# Designing a nanobody against an Rdx family protein

The target is an Rdx family protein from Natronosalvus.

Target sequence: MTSLEIEYCHPCGFLDRALDVQAAVMRSFGGELESATLTVGDHGVFVVCVDDAVVFDVSEESFDVDEIVRAVRAEL

Starting nanobody, numbered sequentially along the chain: QVQLQESGGGLVQAGGSLRLSCAASGTIVSENINGWYRQAPGKEREFVATINWDGIIAYADSVKGRFTISRDNAKNTVYLQMNSLKPEDTAVYYCAVFPDGGYSRDYWGQGTQVTVSS

Backbone model:
């Protein structure tokens, strides 16, 4: 069972970024996922997880959608 | 090519004030989400403040009421006014530009050191 979760800071304006990441992952791997969830957060958060594995965290690295998609692939 | 240049950091006594500036070129600050993050030694980079294209602002709870993010669109510059500084505000402060949407990468400055002594 493999799930995608994106937690994003809504008051920061990160909704569109979260939607675009989810769309890119779902177009590429949607048949391999059980679910995909957007979780509303705050305080500058932007974290992408596959199950328990964090594949992107804005506190750790710079955003690149292609690298995120590749990192999700690696967890499937 | 996007370039971000931070300035205004330094050493200041507790209770003092500093104003950080982030001058941008190669992008228009008013069309993006602009942010300040900070990183203390041995800690992860943490959120301080953002301002989006509509002027909506978010702050970390630890700085709310003391720090003010703003921008000057004519100078293409983002500011962080830091008042009532505390030793725990000591960190390298980074400005960032987060383009709208998921198809552009983030841009980060090189950082400016802020040191608050007691």
């Amino acid at each position: 069972m493999t799930s995608l979760e994106i937690e994003y800071c809504h008051p920061c304006g990160f909704l569109d970024r979260a939607l675009d990441v989810q769309a890119a992952v779902m177009r590429s791997f949607g048949g391999e996922l059980e679910s995909a969830t957007l979780t509303v957060g705050d305080h500058g958060v932007f974290v992408v997880c596959v199950d328990d594995a964090v594949v992107f965290d804005v506190s750790e690295e710079s955003f690149d959608v292609d690298e995120i998609v590749r990192a999700v692939r690696a967890e499937l | 090519q996007v370039q971000l240049q931070e300035s205004g950091g330094g050493l200041v006594q507790a209770g003092g004030s500093l104003r950080l500036s982030c001058a941008a070129s190669g992008t228009i600050v008013s069309e993006n989400i602009n942010g300040w993050y900070r990183q203390a030694p041995g800690k992860e980079r943490e959120f301080v403040a953002t301002i989006n294209w509509d002027g909506i602002i978010a702050y970390a709870d630890s700085v709310k009421g003391r720090f003010t993010i703003s921008r000057d669109n004519a100078k293409n510059t983002v500011y962080l006014q830091m008042n009532s500084l505390k030793p725990e505000d000591t960190a390298v402060y980074y400005c960032a530009v987060f383009p709208d949407g998921g198809y552009s990468r983030d841009y980060w400055g090189q950082g400016t050191q802020v040191t608050v002594s007691s």

All structures and binding outcomes here are computed predictions, not measurements.

## Step 1

Q: How does the starting binder fare with leucine in place of Phe98 and arginine in place of Asp100, both in CDR3?

A: It makes a predicted gain and becomes the reference, the best design so far. Leu98 keeps the packing against target Phe14 but leaves Arg17. Arg100 removes a negative charge beside target Asp16, plausibly easing repulsion, and the binder's backbone at 99 and 100 now hydrogen-bonds to target Arg17.

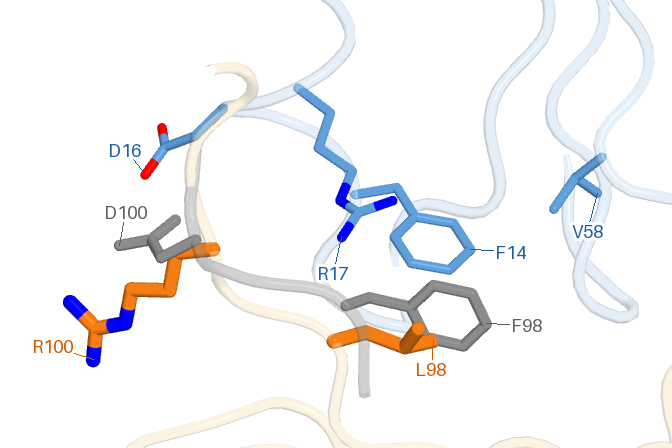
Leu98 and Arg100 (orange) and the old side chains (gray), with target Phe14, Asp16 and Arg17 (blue). In every panel, a dashed line is a polar contact in that particular model; the text counts only contacts that most of the models share.

## Step 2

Q: What follows from tyrosine in place of Arg100 and threonine in place of Gly101 in CDR3?

A: A predicted loss, so the reference stands. Tyr100 keeps the backbone bond to target Arg17 and rests against Asp16, while Thr101 only grazes the target. Giving up a positive charge near that aspartate may be the cost.

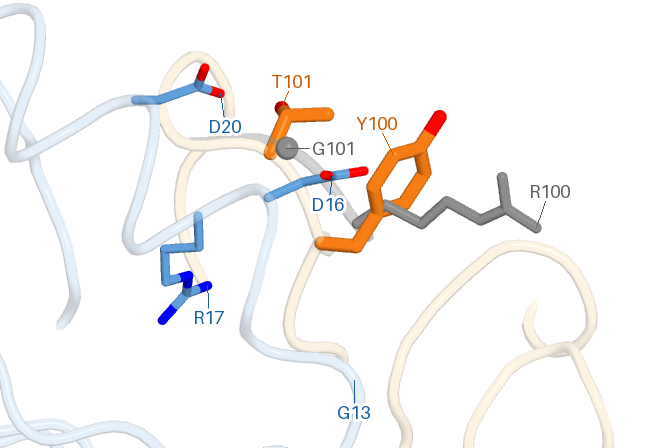
Tyr100 and Thr101 with target Asp16, Arg17 and Asp20.

## Step 3

Q: What about aspartate in place of Ala58 in CDR2 and serine in place of Pro99 in CDR3?

A: The pair brings a predicted gain and enters the reference. Where alanine meets only target Pro11, Asp58 also reaches Cys12 and hydrogen-bonds to His43, a natural partner for a carboxylate. Ser99 retains the backbone bond to target Arg17. The contacts suggest Asp58 helps, though neither mutation is tested alone.

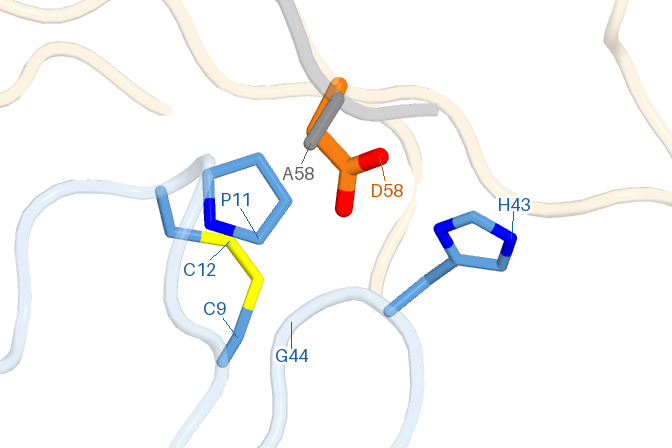
Asp58 with target Pro11, Cys12 and His43.

## Step 4

Q: CDR3 takes arginine in place of Gly101 and tryptophan in place of Asp106. What happens?

A: The predicted loss is large, and both are discarded. In the reference, Gly101 hardly meets the target, whereas Asp106 forms a salt bridge with target Arg17 and hydrogen bonds with Ser62 and Phe63. The variant cannot be placed reliably, but bulky, neutral tryptophan could not keep that bridge.

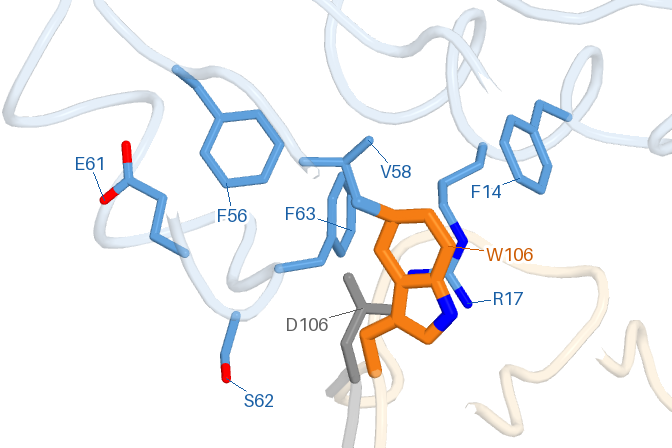
Trp106 with target Arg17, Ser62 and Phe63.

## Step 5

Q: How do leucine in place of Asp58 in CDR2 and tyrosine in place of Arg100 in CDR3 fare?

A: They give a large predicted loss and are dropped. The new contacts are uncertain. Leucine cannot reproduce aspartate's hydrogen bond to target His43, and tyrosine again removes the positive charge lying loosely near target Asp16. Either could matter.

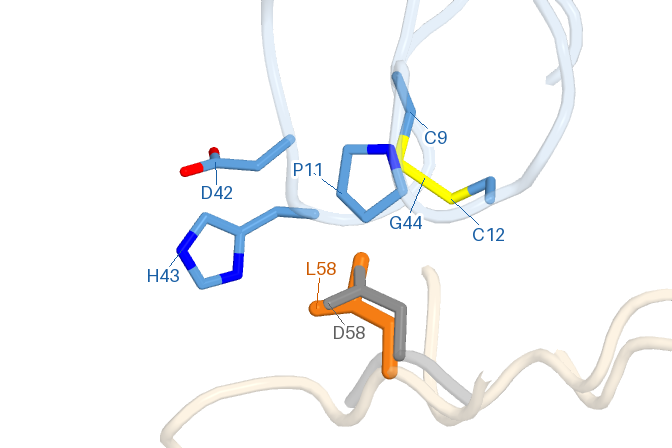
Leu58 with target Pro11, Cys12 and His43.

## Step 6

Q: Suppose CDR3 has histidine in place of Tyr103 and asparagine in place of Asp106. What results?

A: A large predicted loss leaves the reference intact. His103 gives up tyrosine's packing against target Val65. Asn106 still hydrogen-bonds to target Arg17 but lacks a charge, and binder Arg105 loses its salt bridge to target Asp64. Weaker charge pairing may contribute.

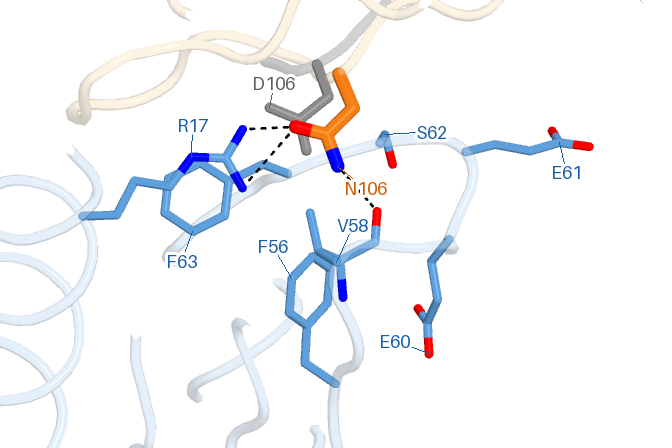
Asn106 with target Arg17, Val58 and Phe63.

## Step 7

Q: What comes of leucine in place of Ile33 in CDR1 and glutamate in place of Asp106 in CDR3?

A: The pair is rejected with a large predicted loss, and its placement is unresolved. In the reference, Ile33 sits against target Gly13 and Phe14. Leucine branches differently, and glutamate holds its charge farther out than the aspartate that pairs with target Arg17, so geometry may matter at either site.

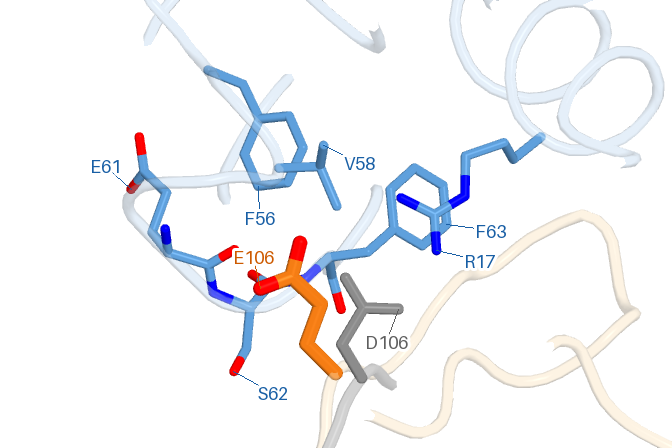
Glu106, overlaid on the reference pose, with target Arg17 and Phe63.

## Step 8

Q: How does CDR2 respond to leucine in place of Asn52 and glycine in place of Asp58?

A: With a large predicted loss, so neither stays. Asn52 only skims target Pro11 to Gly13, while glycine removes the side chain that bonds to target His43. That removal is a plausible cause, though the variant has no dependable structure.

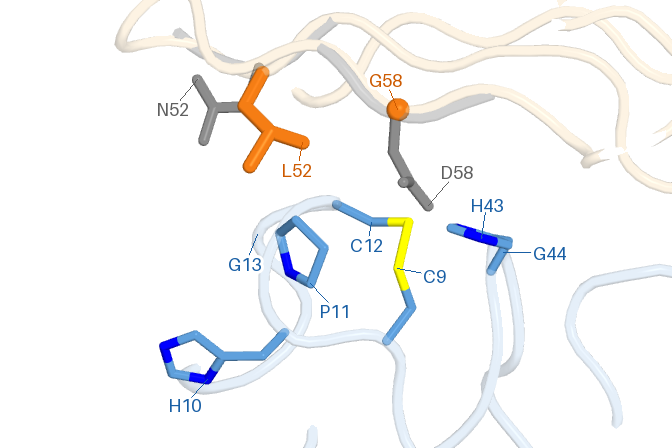
Gly58 and Leu52, overlaid on the reference pose, with target Pro11, Cys12 and His43.

## Step 9

Q: What do glutamine in place of Arg105 and asparagine in place of Asp106 do in CDR3?

A: They cause a large predicted loss, and the reference holds. Gln105 drops the salt bridge to target Asp64, and Asn106 offers target Arg17 only a hydrogen bond. Binder Asp58 also loses its packing against target Cys12 and His43.

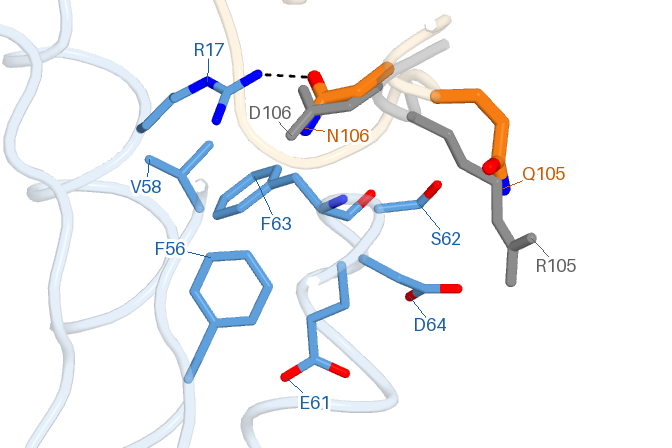
Asn106 and Gln105 with target Arg17, Phe63 and Asp64.

## Step 10

Q: What about leucine in place of Ile33 in CDR1 with tryptophan in place of Tyr103 in CDR3?

A: A large predicted loss rules them out. The original residues touch target Gly13 and Phe14, and Val65, respectively. Their replacements remain hydrophobic, suggesting a problem of shape, but the new arrangement is too uncertain to confirm it.

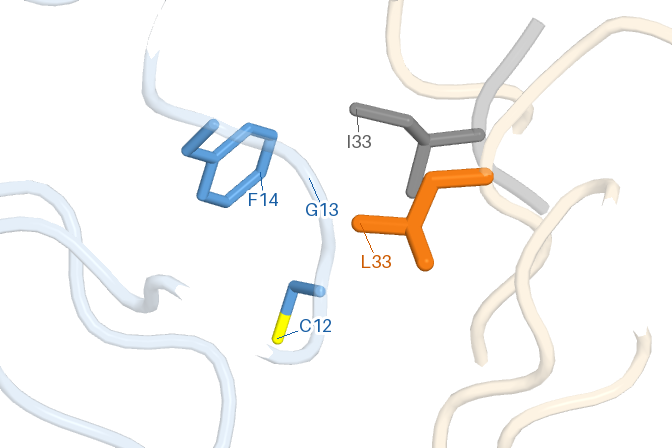
Leu33 with target Cys12, Gly13 and Phe14.

## Step 11

Q: CDR3 receives lysine in place of Arg105 and asparagine in place of Asp106. How does it fare?

A: It suffers a large predicted loss, and both are set aside. Lys105, though positive, makes no lasting contact to replace the bridge to target Asp64. Asn106 again reduces the bridge with target Arg17 to a hydrogen bond, a recurring suspect.

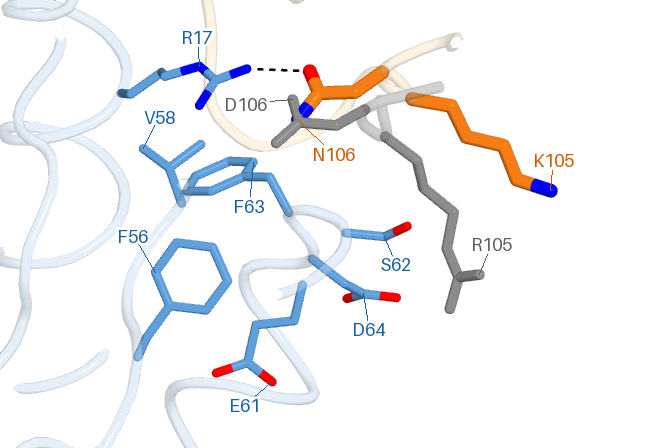
Asn106 and Lys105 with target Arg17, Phe63 and Asp64.

## Step 12

Q: What follows from tryptophan in place of Ile33 in CDR1 and tyrosine in place of Trp53 in CDR2?

A: The result is a large predicted loss, so the reference remains. Both original residues lie against target Gly13. Tryptophan at 33 might crowd that patch, but no trustworthy placement is available to show it.

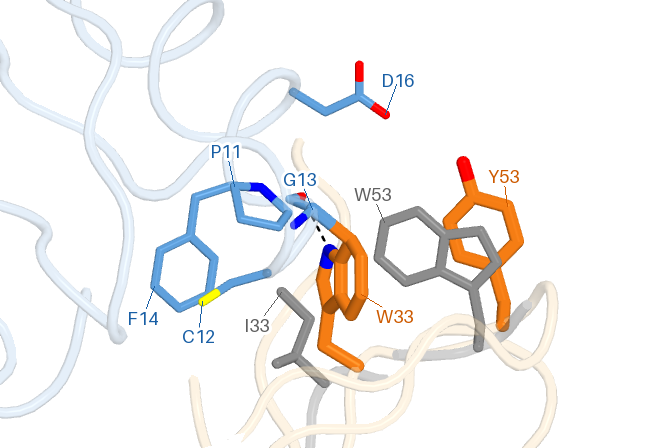
Trp33 and Tyr53 with target Gly13 and Phe14.

## Step 13

Q: What happens with phenylalanine in place of Leu98 and alanine in place of Gly102 in CDR3?

A: The prediction is about level, and neither is adopted. Phe98 touches target Phe14 and Val58, as leucine does. Ala102 keeps the backbone bond to target Asp20 and adds packing there and on Phe63 and Val65. Binder Asp106, however, loses its hydrogen bond to target Phe63, so the changes may cancel.

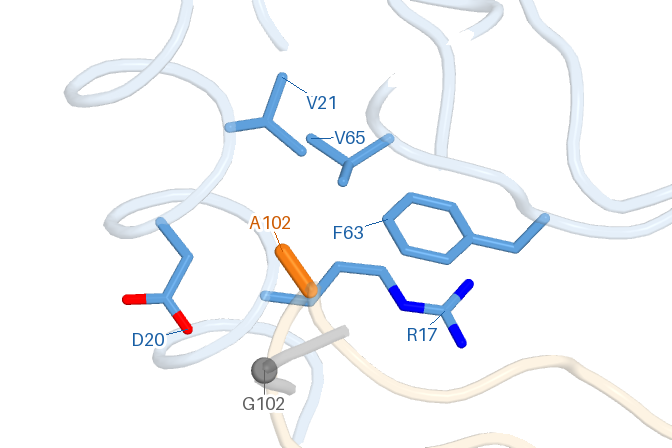
Ala102 with target Asp20, Phe63 and Val65.

## Step 14

Q: How do aspartate in place of Asn52 in CDR2 and arginine in place of Ser99 in CDR3 fare?

A: Both are discarded after a large predicted loss. Position 52 still only brushes the target, and Arg99 keeps the backbone bond to target Arg17. Binder Arg100 gains a salt bridge to target Asp16, while binder Leu98 leaves target Val58. These contacts do not explain the loss.

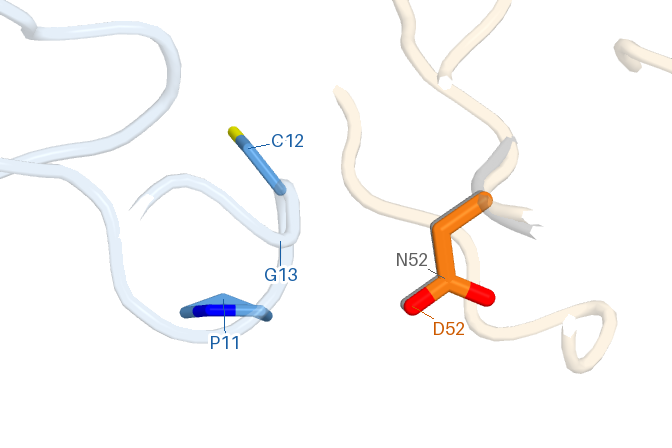
Asp52 with target Pro11, Cys12 and Gly13.

## Step 15

Q: What comes of tyrosine in place of Gly101 and lysine in place of Arg105 in CDR3?

A: A predicted gain makes this the reference. Tyr101 packs against target Asp16, which glycine hardly reaches, and binder Arg100 forms a salt bridge there. This may outweigh losing the bridge from 105 to target Asp64 and some contacts of binder Leu98 and Asp106. Lysine's acceptance here also points toward Asn106 as the problem in step 11.

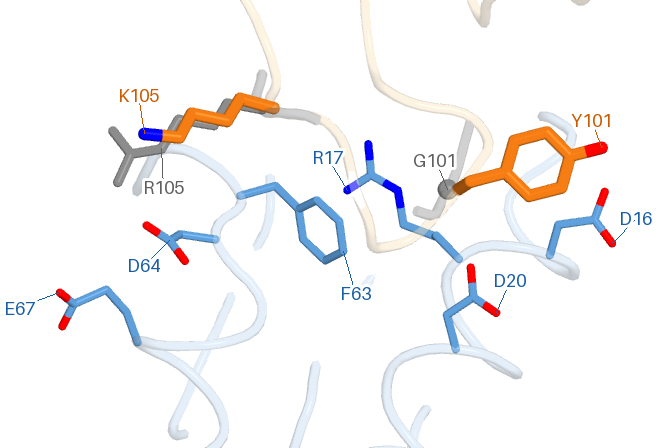
Tyr101 and Lys105 with target Asp16, Phe63 and Asp64.

## Step 16

Q: What about aspartate in place of Ile28 in CDR1 and glycine in place of Ser104 in CDR3?

A: There is essentially no predicted change, and the reference stays. Before and after, position 28 has no stable target contact and 104 only grazes target Phe63, which probably explains the indifference.

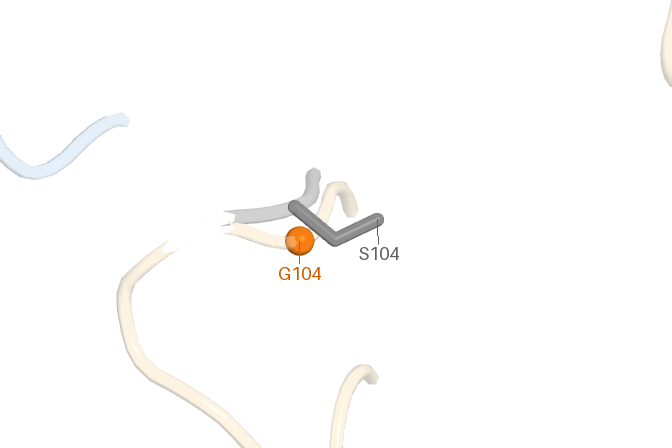
Gly104, with no target residue near enough to draw.

## What the target wants

The best design comes from step 15 and carries the mutations to Asp58, Leu98, Ser99, Arg100, Tyr101 and Lys105. It shows a large predicted gain over the start, with moderate confidence in its modelled interface.

Final sequence: QVQLQESGGGLVQAGGSLRLSCAASGTIVSENINGWYRQAPGKEREFVATINWDGIIDYADSVKGRFTISRDNAKNTVYLQMNSLKPEDTAVYYCAVLSRYGYSKDYWGQGTQVTVSS

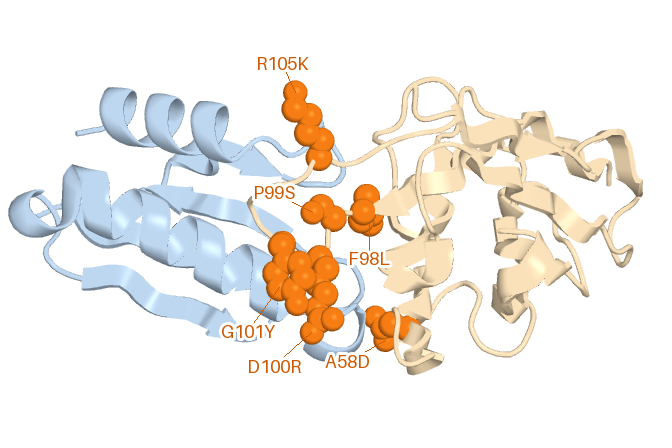
The final complex, with the target pale blue, the binder pale orange and mutated side chains as orange spheres.

The predictions favor aspartate at binder position 106, paired with target Arg17, and at 58, hydrogen-bonded to target His43. Beside target Asp16, they favor a positive residue at 100 and tyrosine at 101, while the CDR3 backbone bonds to target Arg17 and Asp20. Binder Ile33, Phe47, Trp53 and Leu98 supply hydrophobic cover for target Cys12 to Phe14, and phenylalanine also appears acceptable at 98.

The predictions argue against a negative charge at binder position 100 and against replacing Asp106, Asp58 or Ile33, even conservatively at 106 and 33. Because every mutation comes with a partner, these preferences remain inferences.